Sequence changes in a nanobody directed at a teleost longin domain, and their computed effects on binding

The surface covered by the binder is one face of a helix in the target, together with the loop that follows it and the neighboring strands. It is mixed in character: greasy side chains lie beside basic ones, with a few polar groups between. The target is a longin domain-containing protein from Teleostei, and the binder is a nanobody, a single antibody domain that makes contact mainly through its loops CDR1, CDR2 and CDR3. The structures and binding effects described here are all predicted by computation; none is measured. Each variant is compared with the baseline, the best design so far. Residues are numbered sequentially along each chain.

Target sequence: MSLILFALVVRVRDGLPLSASTDFQHNPELQERKQQLRTISKALSLFPDRGVVKGHDLNIYFLSSEGVSYMSVCDARLPAAMAFCFLEDLRWEFTAHMDNAKVALAARPYPFLEFGM

Starting binder sequence: QVQLQESGGGLVQAGSSLRLACAATGSDSKAQLSGWYRQAPGKQRGMVAIILIGDLTQYADSVKGRFTISRDNAKNTVYLQMNSLKPEDTATYYCHAFFDDDDDDEDGDGTYWGQGTQVTVSS

Predicted starting complex, target first:
Amino acid sequence: MSLILFALVVRVRDGLPLSASTDFQHNPELQERKQQLRTISKALSLFPDRGVVKGHDLNIYFLSSEGVSYMSVCDARLPAAMAFCFLEDLRWEFTAHMDNAKVALAARPYPFLEFGM
Amino acid sequence: QVQLQESGGGLVQAGSSLRLACAATGSDSKAQLSGWYRQAPGKQRGMVAIILIGDLTQYADSVKGRFTISRDNAKNTVYLQMNSLKPEDTATYYCHAFFDDDDDDEDGDGTYWGQGTQVTVSS
């Protein structure tokens, strides 16, 4: 997935990070977008259930469902439909492997790293 | 204590423009994100536009191409330029800001809302 650069799964109510993709790119713009993605994740109550936060070269996409938000940083050339298709697939994989009660009660960051995005 | 004050609302005819302003006081920090929501009678409050540090933006589909959010960091003020106004844009417009300070100073962190400014667009 060459145009999907980073993914993050968070709990909506407080932005607790639940899982993240491995990032092997040390692109300064990507690092800036990851910081901005974390800001959005802490304020998800201000956002609709899905959306695009557009940047110059890299966009942030998110999809929130059932108290969890699936977020990614993607190259702006990626069609939005493809970005949301990825997030829907991620949601399906995460919900198939994770217990809603464990998500609601998690107290530490990245309690589901074994998910392995 | 962070306080947000909206201004710039009013009664205008369809096709007109308005510029809303949201001035923040009570914090030396810049908001990490800011935005505008609106609520019409009988409807839920919905997002209109959001802007982050780095000038990343998101707009509701119904306002794309007509509305522009911007900020002036020196004045701690966020603007919403509303062009080609339609009667369906009639609502109370609320600004919001989110502060998240990395230095462990929790004063002023969190989400703040303004009191609202009325925009009425007549046909």

In the starting model, Leu33 in CDR1 and Ile50 in CDR2 meet target Phe47. Leu52 and Leu56 in CDR2 cover the helix around target Gln36, with Leu56 also reaching target Arg33, Val53 and Lys54. In CDR3, Phe98 lies against target Thr39, Lys42 and Ala43, while Asp100 forms a salt bridge with target Lys42. Framework residues Tyr37, Met47 and Trp113 border target Leu46 and Pro48.

After L33M + G54R, the binder is predicted to hold on to the target far more loosely than the baseline does, so the baseline stands. Leu33 starts out against target Phe47, and Gly54, in CDR2, only grazes target Glu32 and Gln36. The variant has no reliable modelled placement, so its new contacts cannot be read. A long, charged arginine in place of glycine may be hard to accommodate, but the two mutations are not separated.

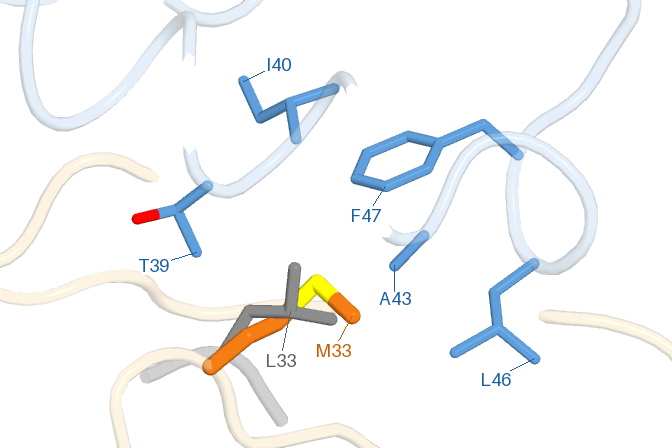
Close-up of L33M, with the old side chain in gray, the new one in orange and target residues, including Thr39, Ala43, Leu46 and Phe47, in blue. In every panel, a dashed line is a polar contact in that particular model; the description keeps to bonds found in a majority of the models.

The D100L + D107G variant is thought to leave this binder better able to bind the target, and it becomes the baseline. Both positions are in the acidic stretch of CDR3. Asp100 gives up its salt bridge with target Lys42, and Leu100 rests against the same lysine instead; residue 107 has no steady target contact before or after. Removing two negative charges from a crowded acidic loop may ease repulsion within it, though the share of each mutation is unknown.

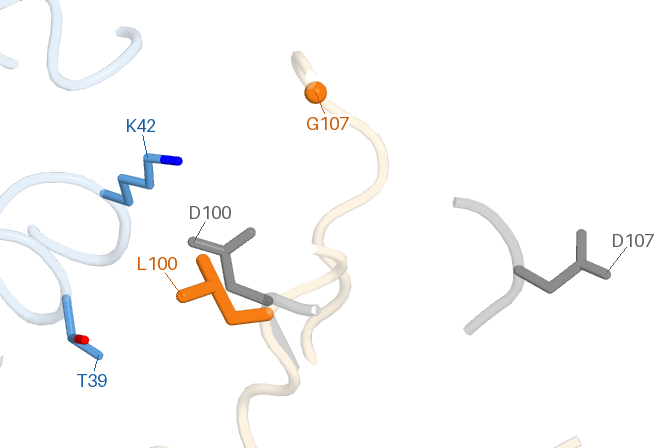
Close-up of D100L + D107G, with target residues Thr39 and Lys42.

Following Q32N + L56Y + L100Y, predicted binding to the target is greatly reduced, and the mutations are dropped. Gln32 in CDR1 makes only marginal contact with target Thr39, Leu56 nestles among target Arg33, Gln36, Val53 and Lys54, and Leu100 lies on target Lys42. The modelled complex is too uncertain to show what replaces these contacts. The larger tyrosine ring may fit poorly where Leu56 sits, but three mutations together leave the cause open.

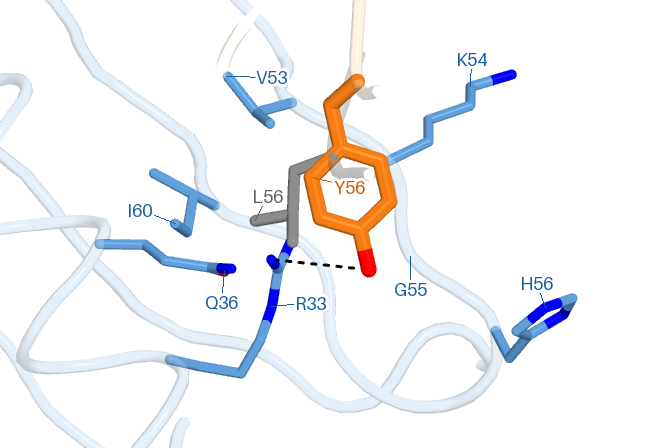
Close-up of L56Y, with target residues including Arg33, Gln36, Val53 and Lys54.

T111M is evaluated for its effect on binding to the target, and the predicted call is strongly unfavorable; the baseline is kept. Thr111, near the end of CDR3, sits against target Leu46. The position of Met111 cannot be modelled dependably. A greasy methionine might be expected to suit a leucine neighbor, so the known contacts do not explain this result.

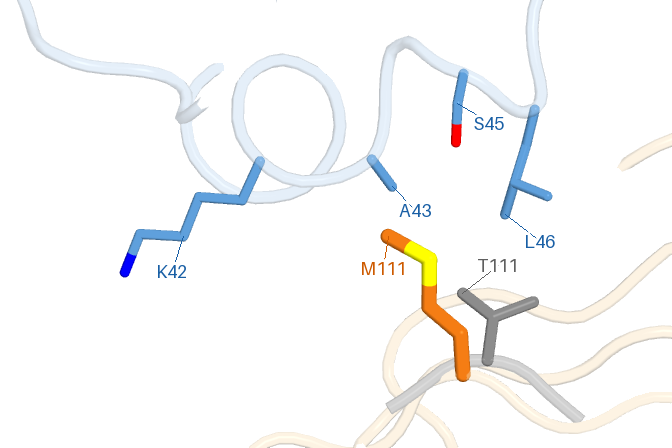
Close-up of T111M, with target residues Lys42, Ala43, Ser45 and Leu46.

After D109A, the binder is expected to grip the target much less tightly than the baseline does, and the mutation is not carried forward. Asp109, in CDR3, has only a slight contact with target Lys42, and the model offers no trustworthy position for Ala109. Alanine removes a negative charge close to a positive lysine, and losing that attraction is a plausible reason for the drop.

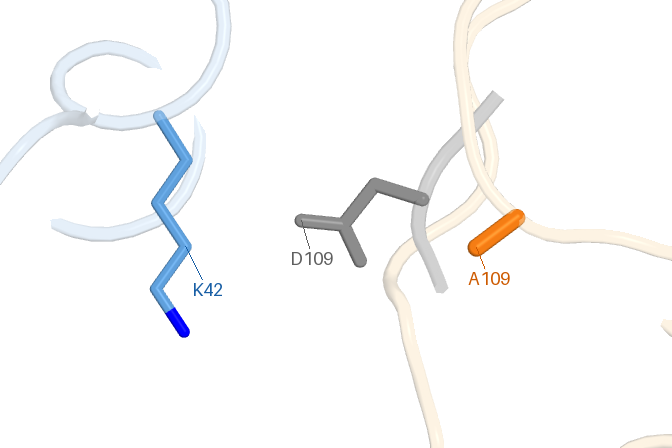
Close-up of D109A, with target residue Lys42.

The L56H variant is thought to leave this binder far less able to bind the target, so Leu56 is retained. This leucine touches target Arg33, Gln36, Val53 and Lys54, all at once. No dependable arrangement emerges for His56. As the only mutation here, it ties the predicted loss to this position; a polar ring is probably a poor substitute for a compact greasy side chain.

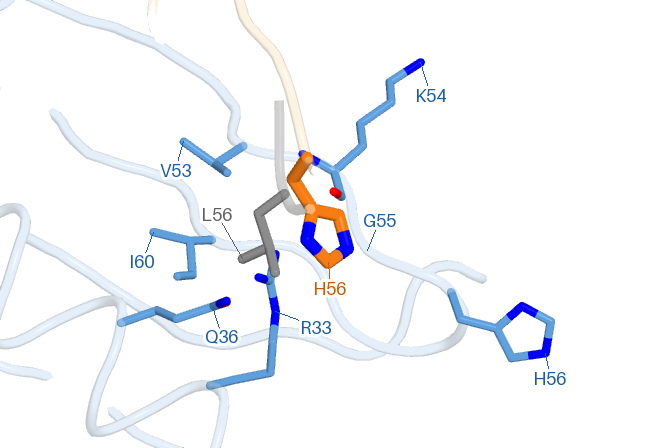
Close-up of L56H, with target residues including Arg33, Gln36, Val53 and Lys54.

Following L52I + F98T + D109R, binding to the target is predicted to be reduced, and the baseline is unchanged. Ile52 swaps Leu52's contact with target Gln36 for ones with Thr39 and Phe47, keeping Ile40. Thr98 loses Phe98's contacts with target Thr39, Lys42 and Ala43, leaving a weak one with Leu46. Arg109 finds no steady partner. Elsewhere, Leu56 leaves target Lys54 and Gln58 leaves target Val52. Placing a positive arginine near target Lys42 may contribute through repulsion, but the effects are not separated.

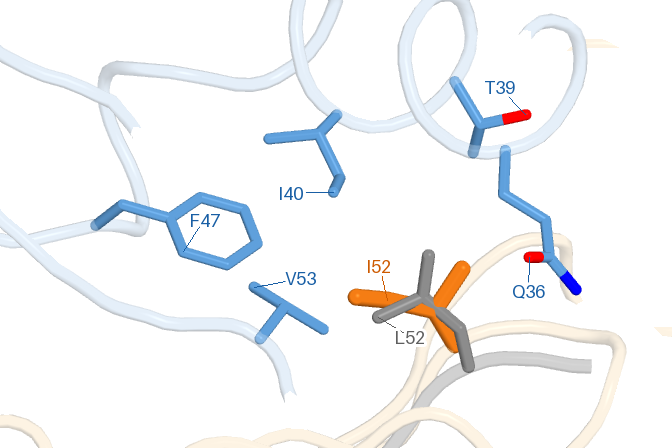
Close-up of L52I, with target residues Gln36, Thr39, Ile40, Phe47 and Val53.

F98W + T111A is evaluated for its effect on binding to the target, and the computed call is highly unfavorable, so neither mutation is kept. Phe98 covers target Thr39, Lys42 and Ala43, while Thr111 lies on target Leu46. The variant's interface is not modelled clearly enough to describe. Tryptophan may be too large for the space used by Phe98, although the alanine could be equally to blame.

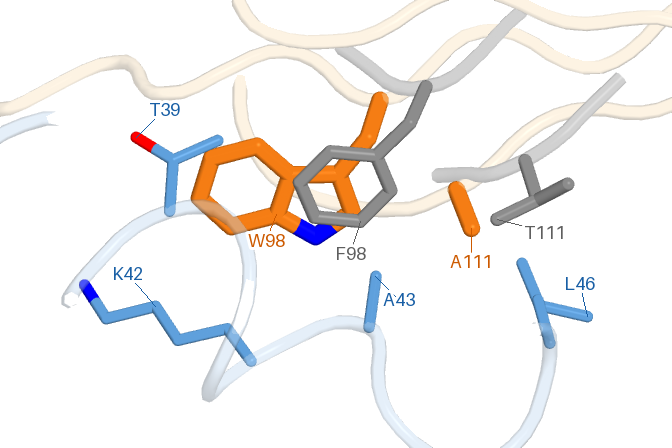
Close-up of F98W + T111A, with target residues Thr39, Lys42, Ala43 and Leu46.

After L33F + L56F + D109E, the binder is predicted to hold the target far more loosely than the baseline does, and the baseline remains. Leu33 now borders target Ala43 as well as Phe47, Leu56 keeps its four neighbors, and Asp109 stays at the edge of target Lys42. The new side chains have no dependable placement. Glutamate preserves the charge at 109, so charge loss is not the explanation; bulkier rings at the two leucine sites may crowd the interface, but this remains unisolated.

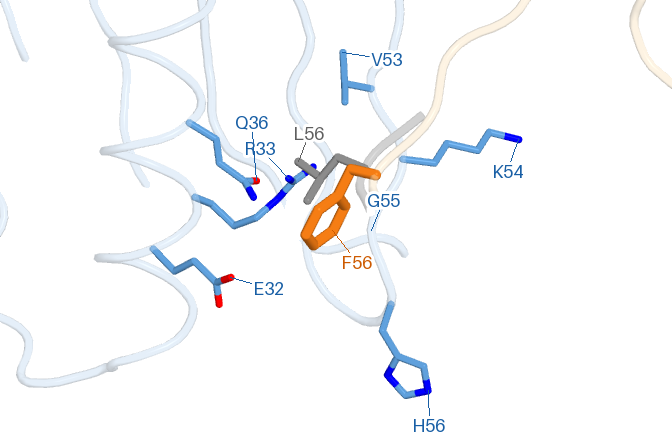
Close-up of L56F, with target residues including Glu32, Arg33, Gln36, Val53 and Lys54.

The I53L variant is thought to leave this binder better able to bind the target, and Leu53 enters the baseline. Residue 53 is in CDR2, where its backbone hydrogen-bonds to target Gln36. That bond is present before and after, and the side chain has no listed target contact in either case. The contacts therefore give no reason for the predicted gain.

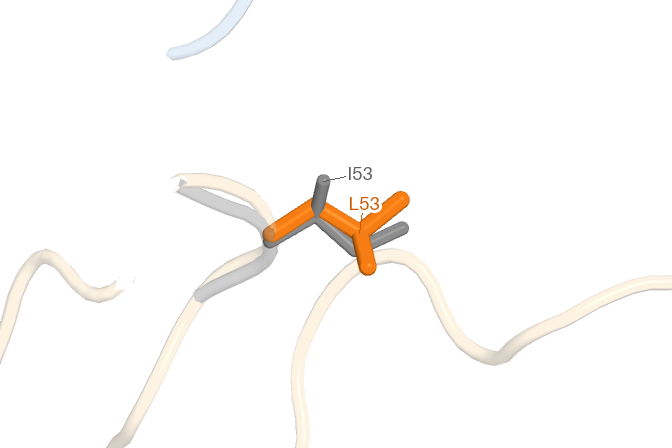
Close-up of I53L, with no target residue close enough to be drawn.

Following Q32D + Q58Y + F98L, predicted binding to the target is enhanced, and all three mutations join the baseline. Tyr58, in CDR2, keeps Gln58's contacts with target Val52 and Val53, and exchanges Phe62 for Phe47 and Pro48. Asp32 keeps a marginal contact with target Thr39; Leu98 keeps only light ones with Thr39 and Ala43. Leu33, Leu52 and Leu100 all gain target Thr39, whereas Tyr37 loses its hydrogen bond to the backbone of target Leu46, Met47 leaves Pro48 and Leu52 leaves Gln36. Tyrosine's aromatic ring suits this greasy patch, but the gain belongs to the set.

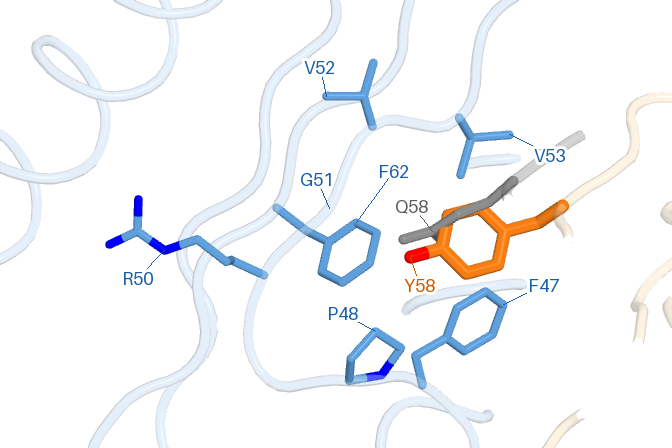
Close-up of Q58Y, with target residues including Phe47, Pro48, Val52, Val53 and Phe62.

D32N + L100D is evaluated for its effect on binding to the target, and the predicted call is neutral; the baseline is left as it is. Asn32 retains the slight contact with target Thr39. Asp100 gives up Leu100's contact with Thr39 but forms a salt bridge with target Lys42, and Trp113 gains target Leu46. Charge attraction may offset the lost greasy contact, since lysine offers both a positive end and a carbon chain.

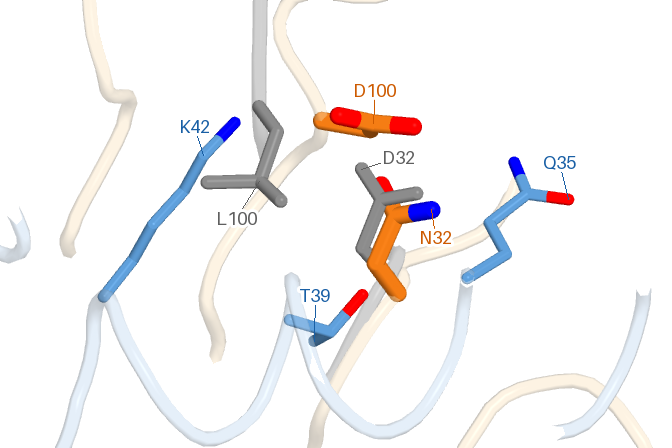
Close-up of L100D + D32N, with target residues Gln35, Thr39 and Lys42.

After D32S + L33S, the binder is predicted to hold on to the target more loosely than the baseline does, so neither serine is adopted. Ser32 settles against target Thr39, but Ser33 loses Phe47 and keeps only a faint contact with Thr39. Met47 gains target Leu46 and Phe47, and Leu52 gains Val53, while Tyr58 loses Val52 and Val53. Small, polar Ser33 probably cannot replace leucine beside Phe47, though the pair is tested only together.

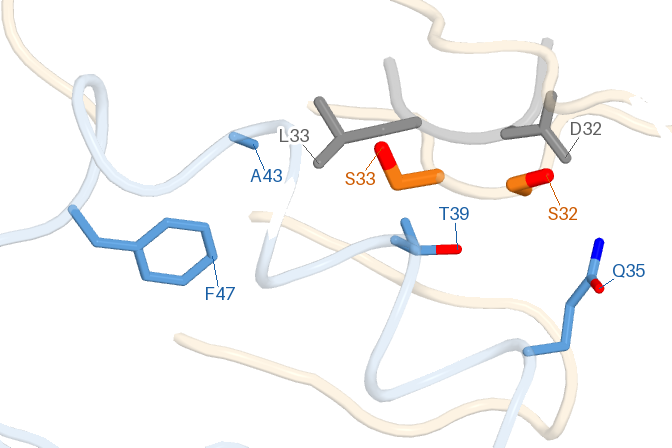
Close-up of L33S + D32S, with target residues Gln35, Thr39, Ala43 and Phe47.

The G54V + L98A variant is thought to leave this binder much less able to bind the target, and the baseline persists. Val54 gains a firmer contact with target Gln36, but Ala98 has no steady one. Leu33 also leaves target Thr39, and the backbone hydrogen bond from Leu53 to Gln36 disappears. Added bulk at glycine 54 may disturb that neighboring bond, but the alanine change prevents a firm assignment.

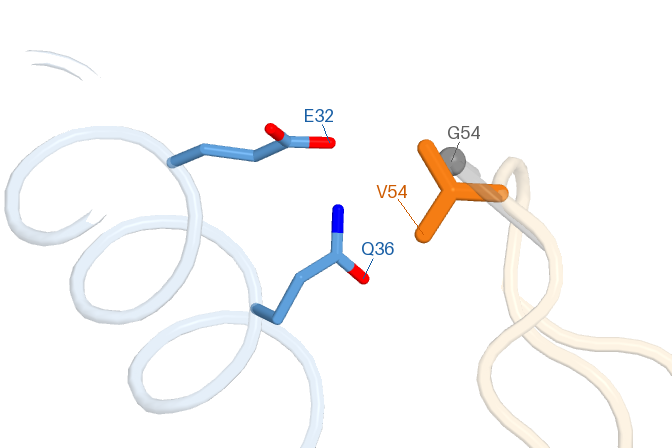
Close-up of G54V, with target residues Glu32 and Gln36.

Following I50L + G54L + L56R, binding to the target is predicted to be severely reduced, and the mutations are discarded. Ile50 borders target Phe47, Gly54 skims Glu32 and Gln36, and Leu56 now covers Arg33, Gln36 and Val53. The replacements cannot be placed reliably. Arg56 would bring positive charge toward target Arg33, a likely source of repulsion, but its effect is not isolated.

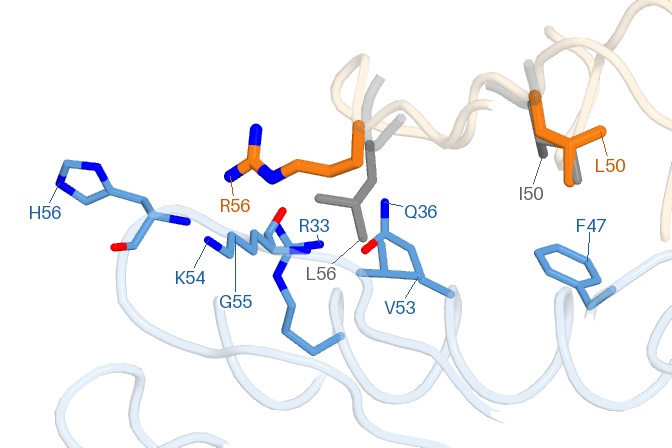
Close-up of L56R + I50L, with target residues including Arg33, Gln36, Phe47, Val53 and Lys54.

T111H is evaluated for its effect on binding to the target, and the predicted call is favorable; His111 becomes part of the baseline. In the preceding model Thr111 has no steady target contact. The histidine side chain hydrogen-bonds to the backbone of target Lys42 and lies against Ala43. Leu52 regains target Gln36, and Leu98 and Asp109 gain Lys42. Histidine's larger polar ring can plausibly make contacts that threonine does not.

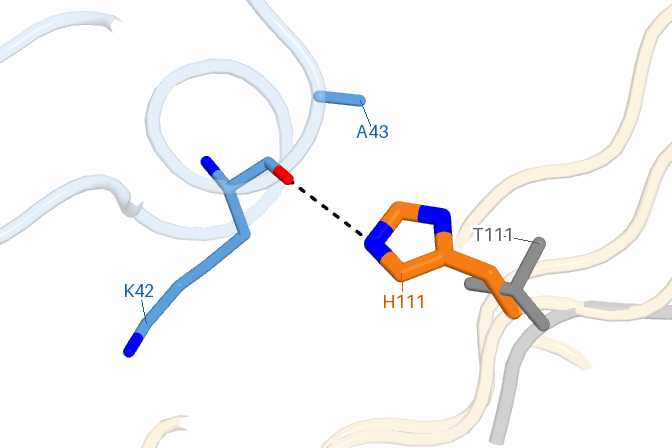
Close-up of T111H, with target residues Lys42 and Ala43.

The best design overall is this T111H variant, predicted to bind far better than the starting binder. It carries D100L, D107G, I53L, Q32D, Q58Y, F98L and T111H.

Final binder sequence: QVQLQESGGGLVQAGSSLRLACAATGSDSKADLSGWYRQAPGKQRGMVAIILLGDLTYYADSVKGRFTISRDNAKNTVYLQMNSLKPEDTATYYCHALFLDDDDDEGGDGHYWGQGTQVTVSS

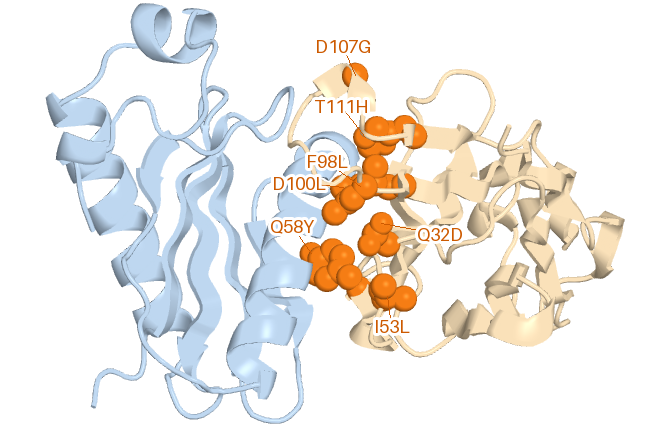
The whole final complex, with the target in pale blue, the binder in pale orange and the side chains that differ from the start as orange spheres.

For this target, the predictions favor a greasy CDR2 core with a polar and acidic CDR3 around Lys42. Leu56 is the clearest position to preserve: histidine alone is strongly disfavored, and tyrosine, phenylalanine and arginine occur only in losing combinations. Leu33 beside Phe47 also appears worth keeping, since methionine, phenylalanine and serine all accompany predicted losses, though never alone. Gly54 is best left small, with the same reservation. Leucine is preferred to isoleucine at 53, for reasons the contacts do not reveal, and tyrosine at 58 suits the patch formed by Phe47, Pro48, Val52 and Val53, as part of a favorable set.

Around target Lys42, the predictions favor a negative charge at 109: alanine alone is costly, and arginine appears in a losing set. Glutamate also fails in company, so charge alone may not suffice. Position 100 seems to accept either leucine or aspartate. At 98, leucine belongs to a favorable set, while tryptophan, threonine and alanine belong to unfavorable ones. At 111, histidine is favored and methionine disfavored, although they are tested against different baselines. The final model also pairs binder Asp104 with target Arg38 in a salt bridge, but places Glu106 near target Asp14, a like-charge approach that is generally best avoided.